# Nanobody replacements against MSMEG_3845

The target is the UPF0235 protein MSMEG_3845 from Mycolicibacterium smegmatis.

Target sequence: MSETVVVRVKPGSRKGPLVETADDGTLTIYVQERAVDGKANAAVTKLLAAHLGVPPSRVELASGATARLKRFRIS

Starting nanobody, numbered sequentially along the chain: QVQLQESGGGLVQAGGSLRLSCVASGRTLSGPYMVWFRQAPGKERKFVAAILFRGTNYAESVKGRFTISRDNAKNTVHLQMNSLKPEDTAVYYCHSYDGAKLARYWGKGTQVTVSS

Folding the sequences together gives this model.
């Protein structure tokens, strides 16, 4: 069965690459890539897959392509 | 209907260990985002540890002392708490976030008291 997770994305950040959990429990992903030409989304997908221990092909951006709060499906 | 139930709390001396469990019904825990929070008297609820698939994260104050884990066969998430300190005294809550429904579920909590 697939799972859906909500992630807060911080693009263009010197803290990246980094995966943390915020004080409110929200999974937050920092990447150095800027939010242009989809590069930040691709970087987040790769970093999330690595954090979860799954192949990137199992991680899909489901919604929020231009939003800082994004939903990812893990198949 | 998702229901979460914590267990394993109690009174322990500083330096001791406890193992908390969170059992879910109405939802499998095989992959979902699960978070332990704690709330000390008069304070805000604070993040402790989280697990999503094999990915784990910890609050800085518990790194190296607490370990979160999942037992899919028993539909249970655990928090192993070692080297306990009086400042770890709190009610510990299990939390599940269903990203598909954008729904948050909370257990009733289990009291952990660490005496000096």
């Amino acid at each position: 069965m697939s799972e859906t997770v909500v992630v807060r994305v911080k693009p263009g950040s010197r803290k990246g690459p980094l995966v943390e959990t915020a004080d409110d429990g929200t999974l937050t992903i920092y990447v150095q890539e800027r939010a242009v030409d989809g590069k930040a989304n691709a970087a987040v997908t790769k970093l999330l897959a690595a954090h979860l221990g799954v192949p990137p092909s199992r991680v899909e951006l489901a919604s929020g392509a231009t939003a800082r709060l994004k939903r990812f499906r893990i198949s | 209907q998702v229901q979460l139930q914590e267990s394993g709390g109690g009174l322990v001396q500083a330096g001791g260990s406890l193992r908390l469990s969170c059992v879910a019904s109405g939802r499998t825990l095989s992959g979902p985002y699960m978070v332990w929070f704690r709330q000390a008297p008069g304070k805000e609820r604070k993040f402790v540890a989280a697990i999503l698939f094999r990915g784990t994260n910890y609050a800085e104050s518990v790194k190296g002392r607490f370990t979160i884990s999942r037992d899919n066969a028993k539909n249970t998430v655990h928090l192993q708490m070692n080297s306990l300190k009086p400042e770890d005294t709190a009610v510990y809550y299990c939390h599940s976030y269903d990203g598909a429904k954008l729904a948050r579920y909370w257990g009733k909590g289990t009291q952990v008291t660490v005496s000096s």

All structures and binding changes described here are computational predictions, not experimental observations.

## 1. F53G, G55L, N57Q

With F53G, G55L and N57Q in the binder's CDR2, predicted affinity holds level. Removing the Phe53 ring gives up packing against target Glu3, Leu52 and Ile74. Binder Leu55 trades a backbone hydrogen bond for contact with target Val19 and His51, while Gln57 adds bonds to the target backbone at Val19 and Thr21. Gains may offset losses. The starting design remains the parent sequence, the best so far and the basis for the next variant.

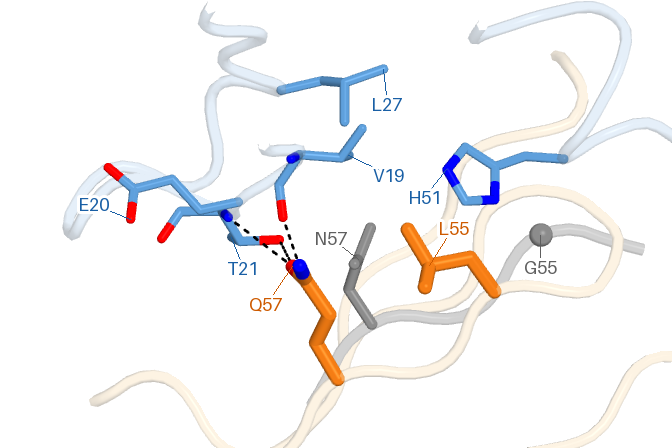
N57Q and G55L near target Val19, Thr21 and His51, with old side chains gray, new ones orange and target residues blue. Only one of the repeated predictions is pictured each time, with dashes for its possible hydrogen bonds; the description keeps to bonds found in a majority of the models.

## 2. L52M, F53N, N57Y

The CDR2 replacements L52M, F53N and N57Y make predicted affinity fall sharply. In the parent sequence, binder Leu52 and Phe53 cover a hydrophobic patch formed by target Val5, Leu52 and Ile74. Polar asparagine may suit that patch poorly, but the variant cannot be placed reliably on the target, so the cause is uncertain.

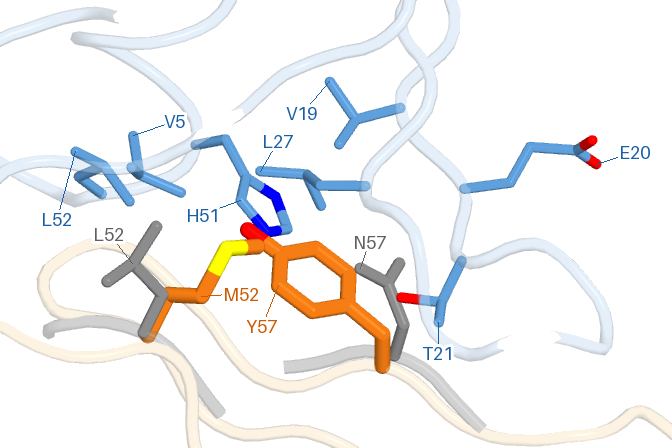
N57Y and L52M overlaid on the parent's pose, near target Val5, Thr21 and Leu52.

## 3. F53I, G99T

This variant pairs F53I in CDR2 with G99T in CDR3, and predicted affinity falls steeply. No dependable complex emerges. Isoleucine is hydrophobic like phenylalanine but has a different, branched shape. Binder Gly99 lies just within reach of target Thr4, Val6 and Arg71, where threonine could crowd the interface or restrict the loop.

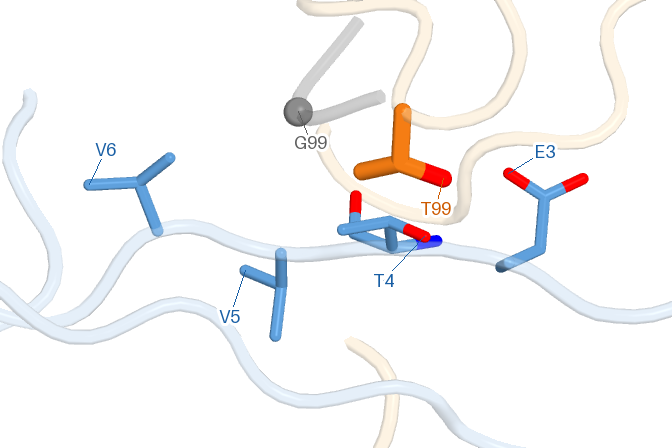
G99T superimposed on the parent's pose, beside target Thr4, Val5 and Val6.

## 4. P32A, Y33R, T56I

Combining P32A and Y33R in CDR1 with T56I in CDR2 leaves predicted affinity about the same. Binder Arg33 reproduces the tyrosine's hydrogen bonds to target Thr21 and the Gly25 backbone, and still rests against Leu27, suggesting that either long hydrogen-bond donor can serve. Binder Ala32 and Ile56 only graze the target. None of the three is carried forward.

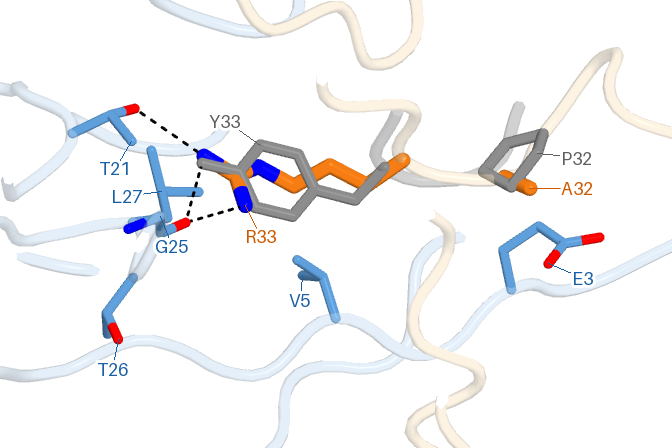
Y33R and P32A with target Glu3, Thr21, Gly25 and Leu27.

## 5. F53W, A100W

When F53W in CDR2 accompanies A100W in CDR3, predicted affinity falls. Binder Trp53 keeps the phenylalanine's partners and also reaches target Val54. However, the backbone of binder residue 100 loses its hydrogen bond to target Arg71, as does that of Arg54 to target Leu52. The added hydrophobic contact may not repay those losses.

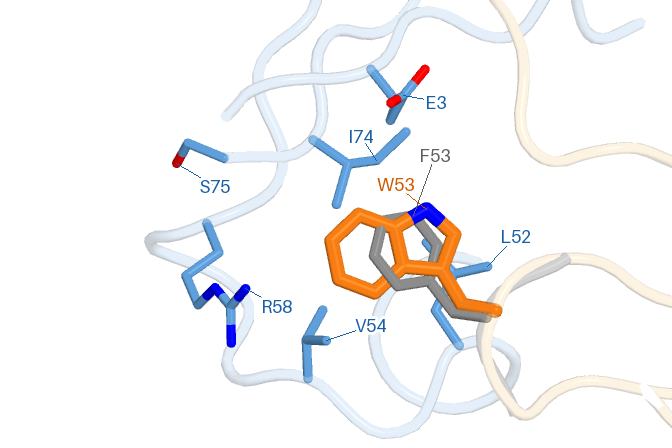
F53W among target Glu3, Leu52, Val54 and Ile74.

## 6. R27P, G31Y, R54N

R27P and G31Y in CDR1, together with R54N in CDR2, lower predicted affinity. Neither new CDR1 residue makes lasting contact with the target. In CDR2, the backbone hydrogen bonds from binder residues 54 and 55 to target Leu52 and His51 disappear. A side-chain replacement can reshape a loop, which may explain how bonds made by the main chain are lost.

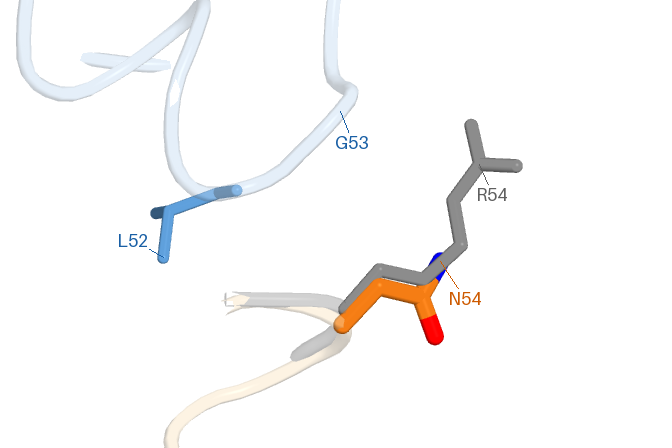
R54N beside target Leu52 and Gly53.

## 7. A50Q, N57T, G99L

With A50Q and N57T in CDR2 and G99L in CDR3, predicted affinity falls far, and the binding geometry becomes uncertain. In the parent sequence, Ala50 sits against target Thr21 and Asn57 hydrogen-bonds to it. Threonine can still form such a bond, whereas glutamine and leucine may need more room than binder positions 50 and 99 offer. Their effects cannot be separated here.

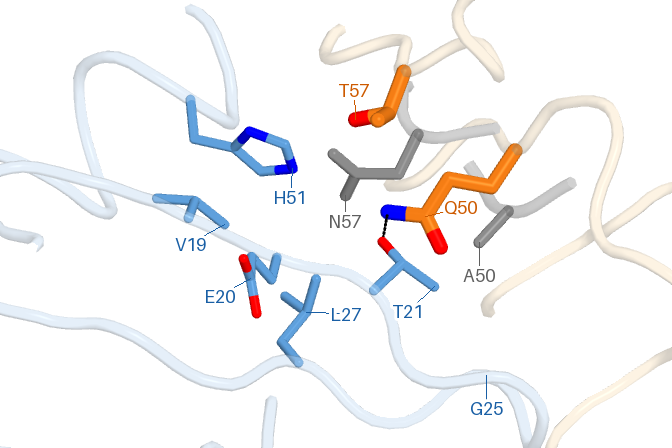
N57T and A50Q near target Glu20, Thr21 and Gly25.

## 8. G55Q, L102F

G55Q in CDR2 and L102F in CDR3 bring a large fall in predicted affinity. Both new side chains find partners: Gln55 meets target His51 and Leu52, and Phe102 meets target Val6 and Arg71. Yet CDR2 loses its backbone bonds to target His51 and Leu52, and binder Tyr33 loses its bond to target Gly25. The extra bulk may shift the binder out of hydrogen-bonding alignment.

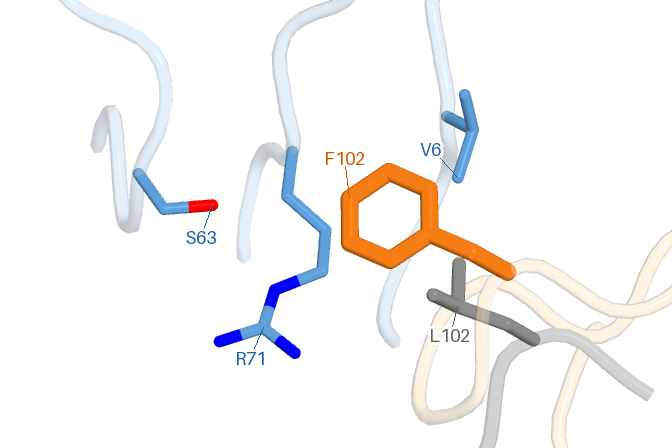
L102F with target Val6, Ser63 and Arg71.

## 9. G55W, T56N, A100Y

For G55W and T56N in CDR2 plus A100Y in CDR3, predicted affinity falls. Binder Trp55 lies against target Val19, Leu27 and His51, but the backbones of binder residues 54, 55 and 100 all lose their hydrogen bonds to the target. As in variants 1 and 8, a side chain at position 55 comes with new packing and without glycine's bond to target His51.

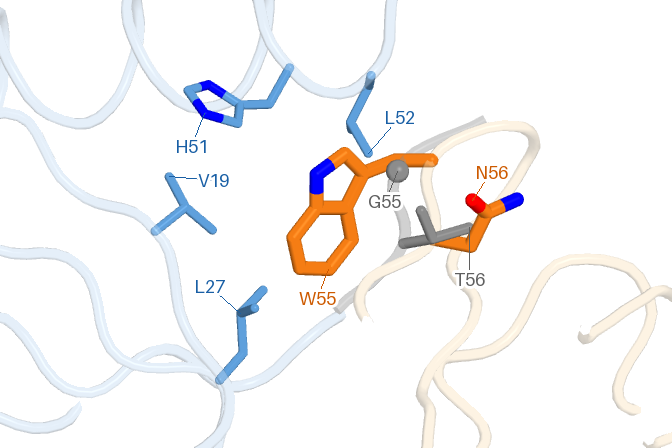
G55W and T56N near target Val19, Leu27 and His51.

## 10. T56I, Y97W

With T56I in CDR2 and Y97W in CDR3, predicted affinity rises. The larger ring of binder Trp97 keeps contact with target Val6 and extends to Thr26, while Ile56, like the threonine before it, only brushes target His51. Framework Phe47 gains a backbone bond to target Asp23, and the CDR2 backbone bonds survive. Adding contact while preserving these bonds plausibly explains the gain, although neither replacement is tested alone. This variant becomes the parent sequence.

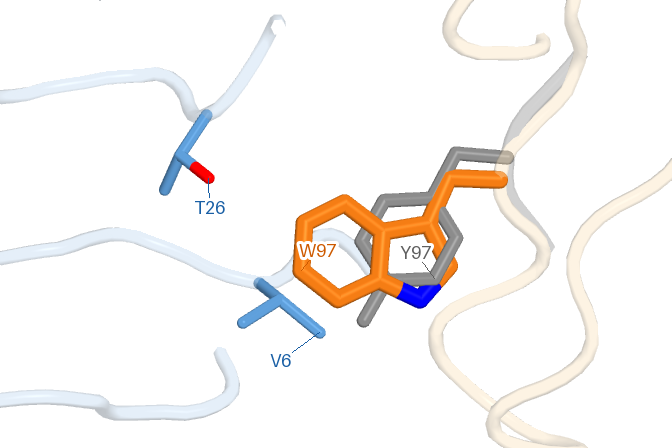
Y97W beside target Val6 and Thr26.

## 11. R27L, V35F, I56V

R27L and V35F in CDR1, with I56V in CDR2, send predicted affinity sharply down. The model finds no trustworthy arrangement of the two proteins. In the current parent sequence, Arg27 forms a salt bridge with target Glu3, which leucine cannot make. Binder Val35 lies near target Gly25, where a phenyl ring may not fit.

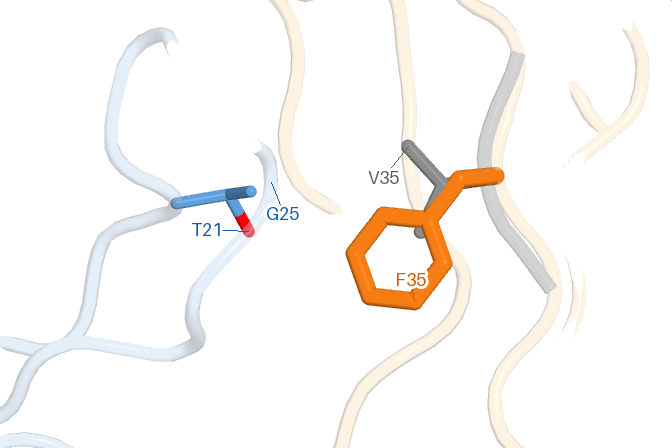
V35F overlaid on the parent's pose, near target Thr21 and Gly25.

## 12. P32N, A50G, L52Y

After P32N in CDR1 and A50G and L52Y in CDR2, predicted affinity falls steeply, and the new contacts cannot be read with confidence. Pro32 and Ala50 make only marginal contact in the parent sequence, whereas binder Leu52 nestles against target Val5 and Leu52. Tyrosine may be too large or polar there, though the other replacements could also loosen the loops.

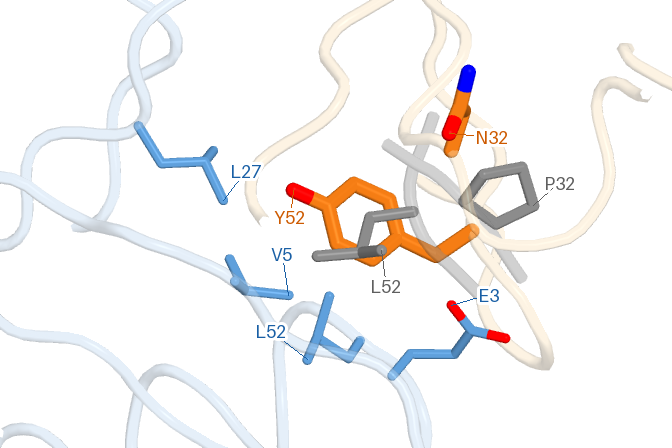
L52Y and P32N with target Glu3, Val5, Leu27 and Leu52.

## 13. G31F, R54Y, A100D

G31F, R54Y and A100D alter one residue in each CDR, and predicted affinity falls heavily. In the parent sequence, Gly31 and Ala100 skim the target and Arg54 bonds through its backbone to target Leu52. The variant has no well-defined placement, and these old contacts do not explain the size of the loss.

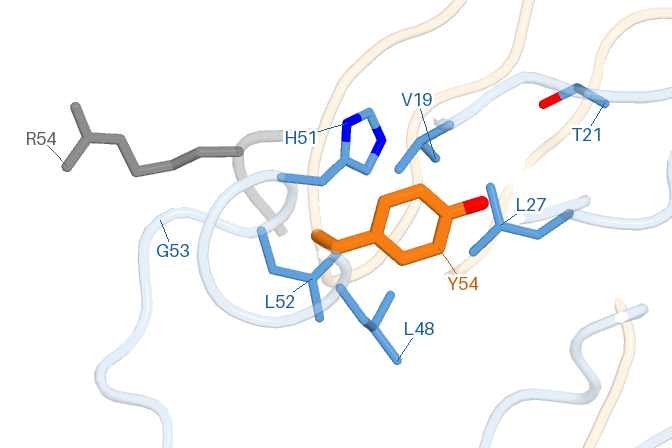
R54Y superimposed on the parent's pose, near target His51, Leu52 and Gly53.

## 14. Y33R, N57T, W97R

Y33R, N57T and W97R also alter one residue in each CDR, and predicted affinity rises. Binder Arg33 keeps the bonds to target Thr21 and Gly25 while its packing moves from Val5 to Leu27. Binder Thr57 still contacts target Glu20 and bonds to Thr21, though no longer to His51. Binder Arg97 exchanges aromatic packing for a hydrogen bond to the backbone of target Asp24, and CDR3 loses contacts with target Thr4 and Arg71.

The arginines may complement the acidic target stretch containing Glu20, Asp23 and Asp24. Still, Y33R appeared earlier in a neutral variant and N57T in a much poorer one, so the credit belongs to the combination. It becomes the parent sequence.

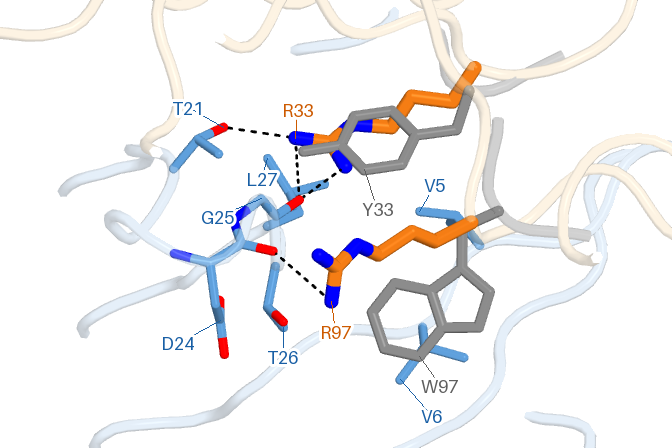
Y33R and W97R with target Thr21, Asp24, Gly25 and Leu27.

## 15. P32A, L102D

With P32A in CDR1 and L102D in CDR3, predicted affinity is essentially unchanged. Binder Asp102 forms a salt bridge with target Arg71 where leucine had no stable contact, and Ala32 stays at the margin. However, binder Arg97 now lies close to target Arg71, and repulsion between them may cancel the benefit. The parent sequence is retained.

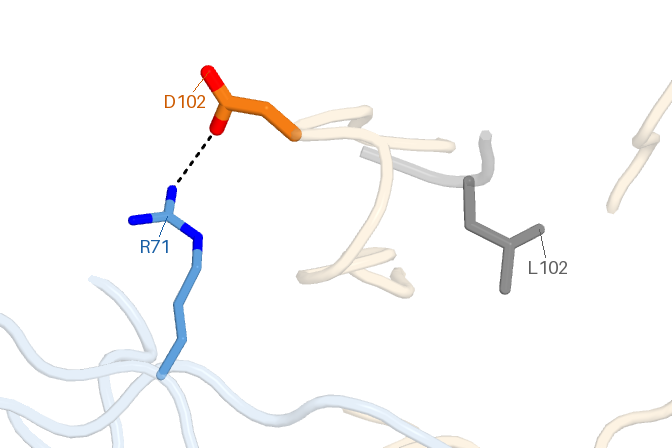
L102D beside target Arg71, with the parent binder overlaid on the new pose.

## 16. F53I, R54L

The neighboring CDR2 replacements F53I and R54L cause a steep fall in predicted affinity, leaving no reliable model of the complex. They remove the ring that meets target Glu3, Leu52 and Ile74, and the arginine lying against target Gly53. Both variants containing Ile53 fare badly, while the one containing Gly53 holds level, so loss of the ring alone seems an incomplete explanation.

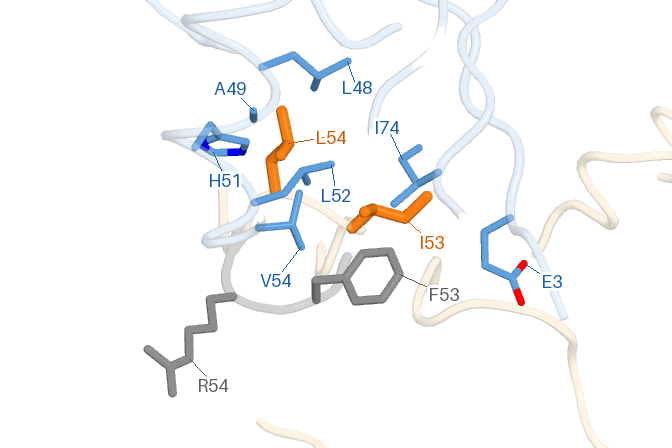
R54L and F53I overlaid on the parent's pose, near target Glu3, Leu52 and Ile74.

## 17. R33V, L52K, R54G

When R33V in CDR1 joins L52K and R54G in CDR2, predicted affinity falls sharply. The binder's position is unresolved, but chemistry suggests reasons. A valine side chain cannot hydrogen-bond to target Thr21 or Gly25, lysine brings a charge to the hydrophobic surface of target Val5 and Leu52, and glycine may make the loop too flexible.

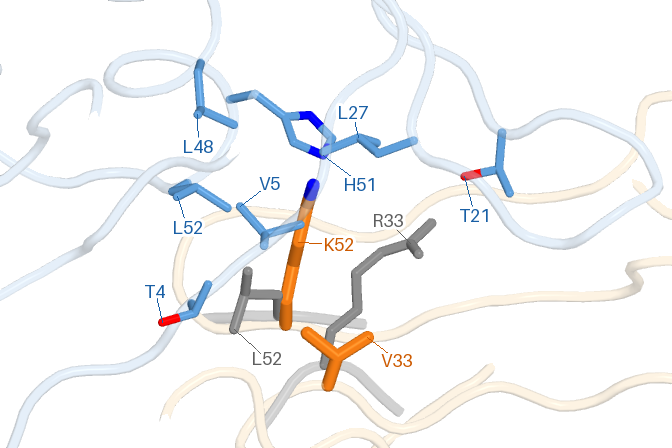
R33V and L52K superimposed on the parent's pose, near target Val5, Thr21 and Leu52.

## What the predictions favor

The best design is variant 14, with predicted affinity far above that of the start. Relative to the starting nanobody, it carries Y33R, T56I, N57T and Y97R.

Final sequence: QVQLQESGGGLVQAGGSLRLSCVASGRTLSGPRMVWFRQAPGKERKFVAAILFRGITYAESVKGRFTISRDNAKNTVHLQMNSLKPEDTAVYYCHSRDGAKLARYWGKGTQVTVSS

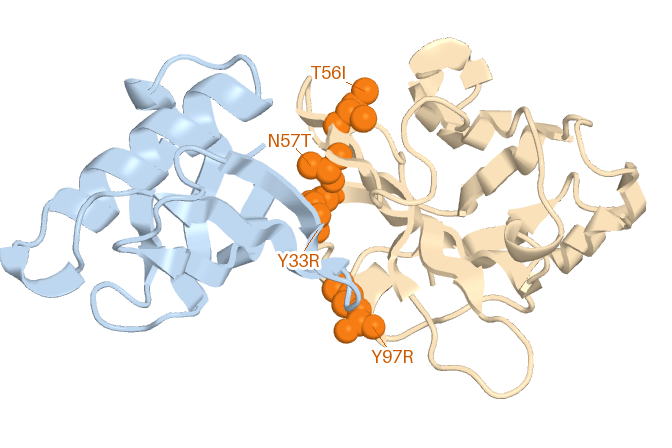
The final complex, with the target pale blue, the binder pale orange and side chains that differ from the start as orange spheres.

Along the target stretch from Glu20 to Leu27, the predictions favor hydrogen-bond donors and, apparently, positive charge: arginines at binder positions 33 and 97, combined with threonine at 57. Framework Phe37 and Phe47 supply aromatic packing against the target's Asp23 to Gly25 loop, and binder Asp98 bonds to the backbone of target Val6.

At the hydrophobic patch of target Val5, Leu52 and Ile74, they favor leucine at binder position 52 and phenylalanine at 53. Binder Arg54 and Gly55 then form backbone bonds to the end of the target helix at Leu52 and His51. No variant that changes any of these four binder residues raises predicted affinity.

The predictions argue against polar or charged side chains on that patch, and against added bulk at binder positions 55, 99 or 100, especially when new packing comes at the cost of backbone hydrogen bonds. Because every variant combines replacements, these preferences for individual positions remain inferences.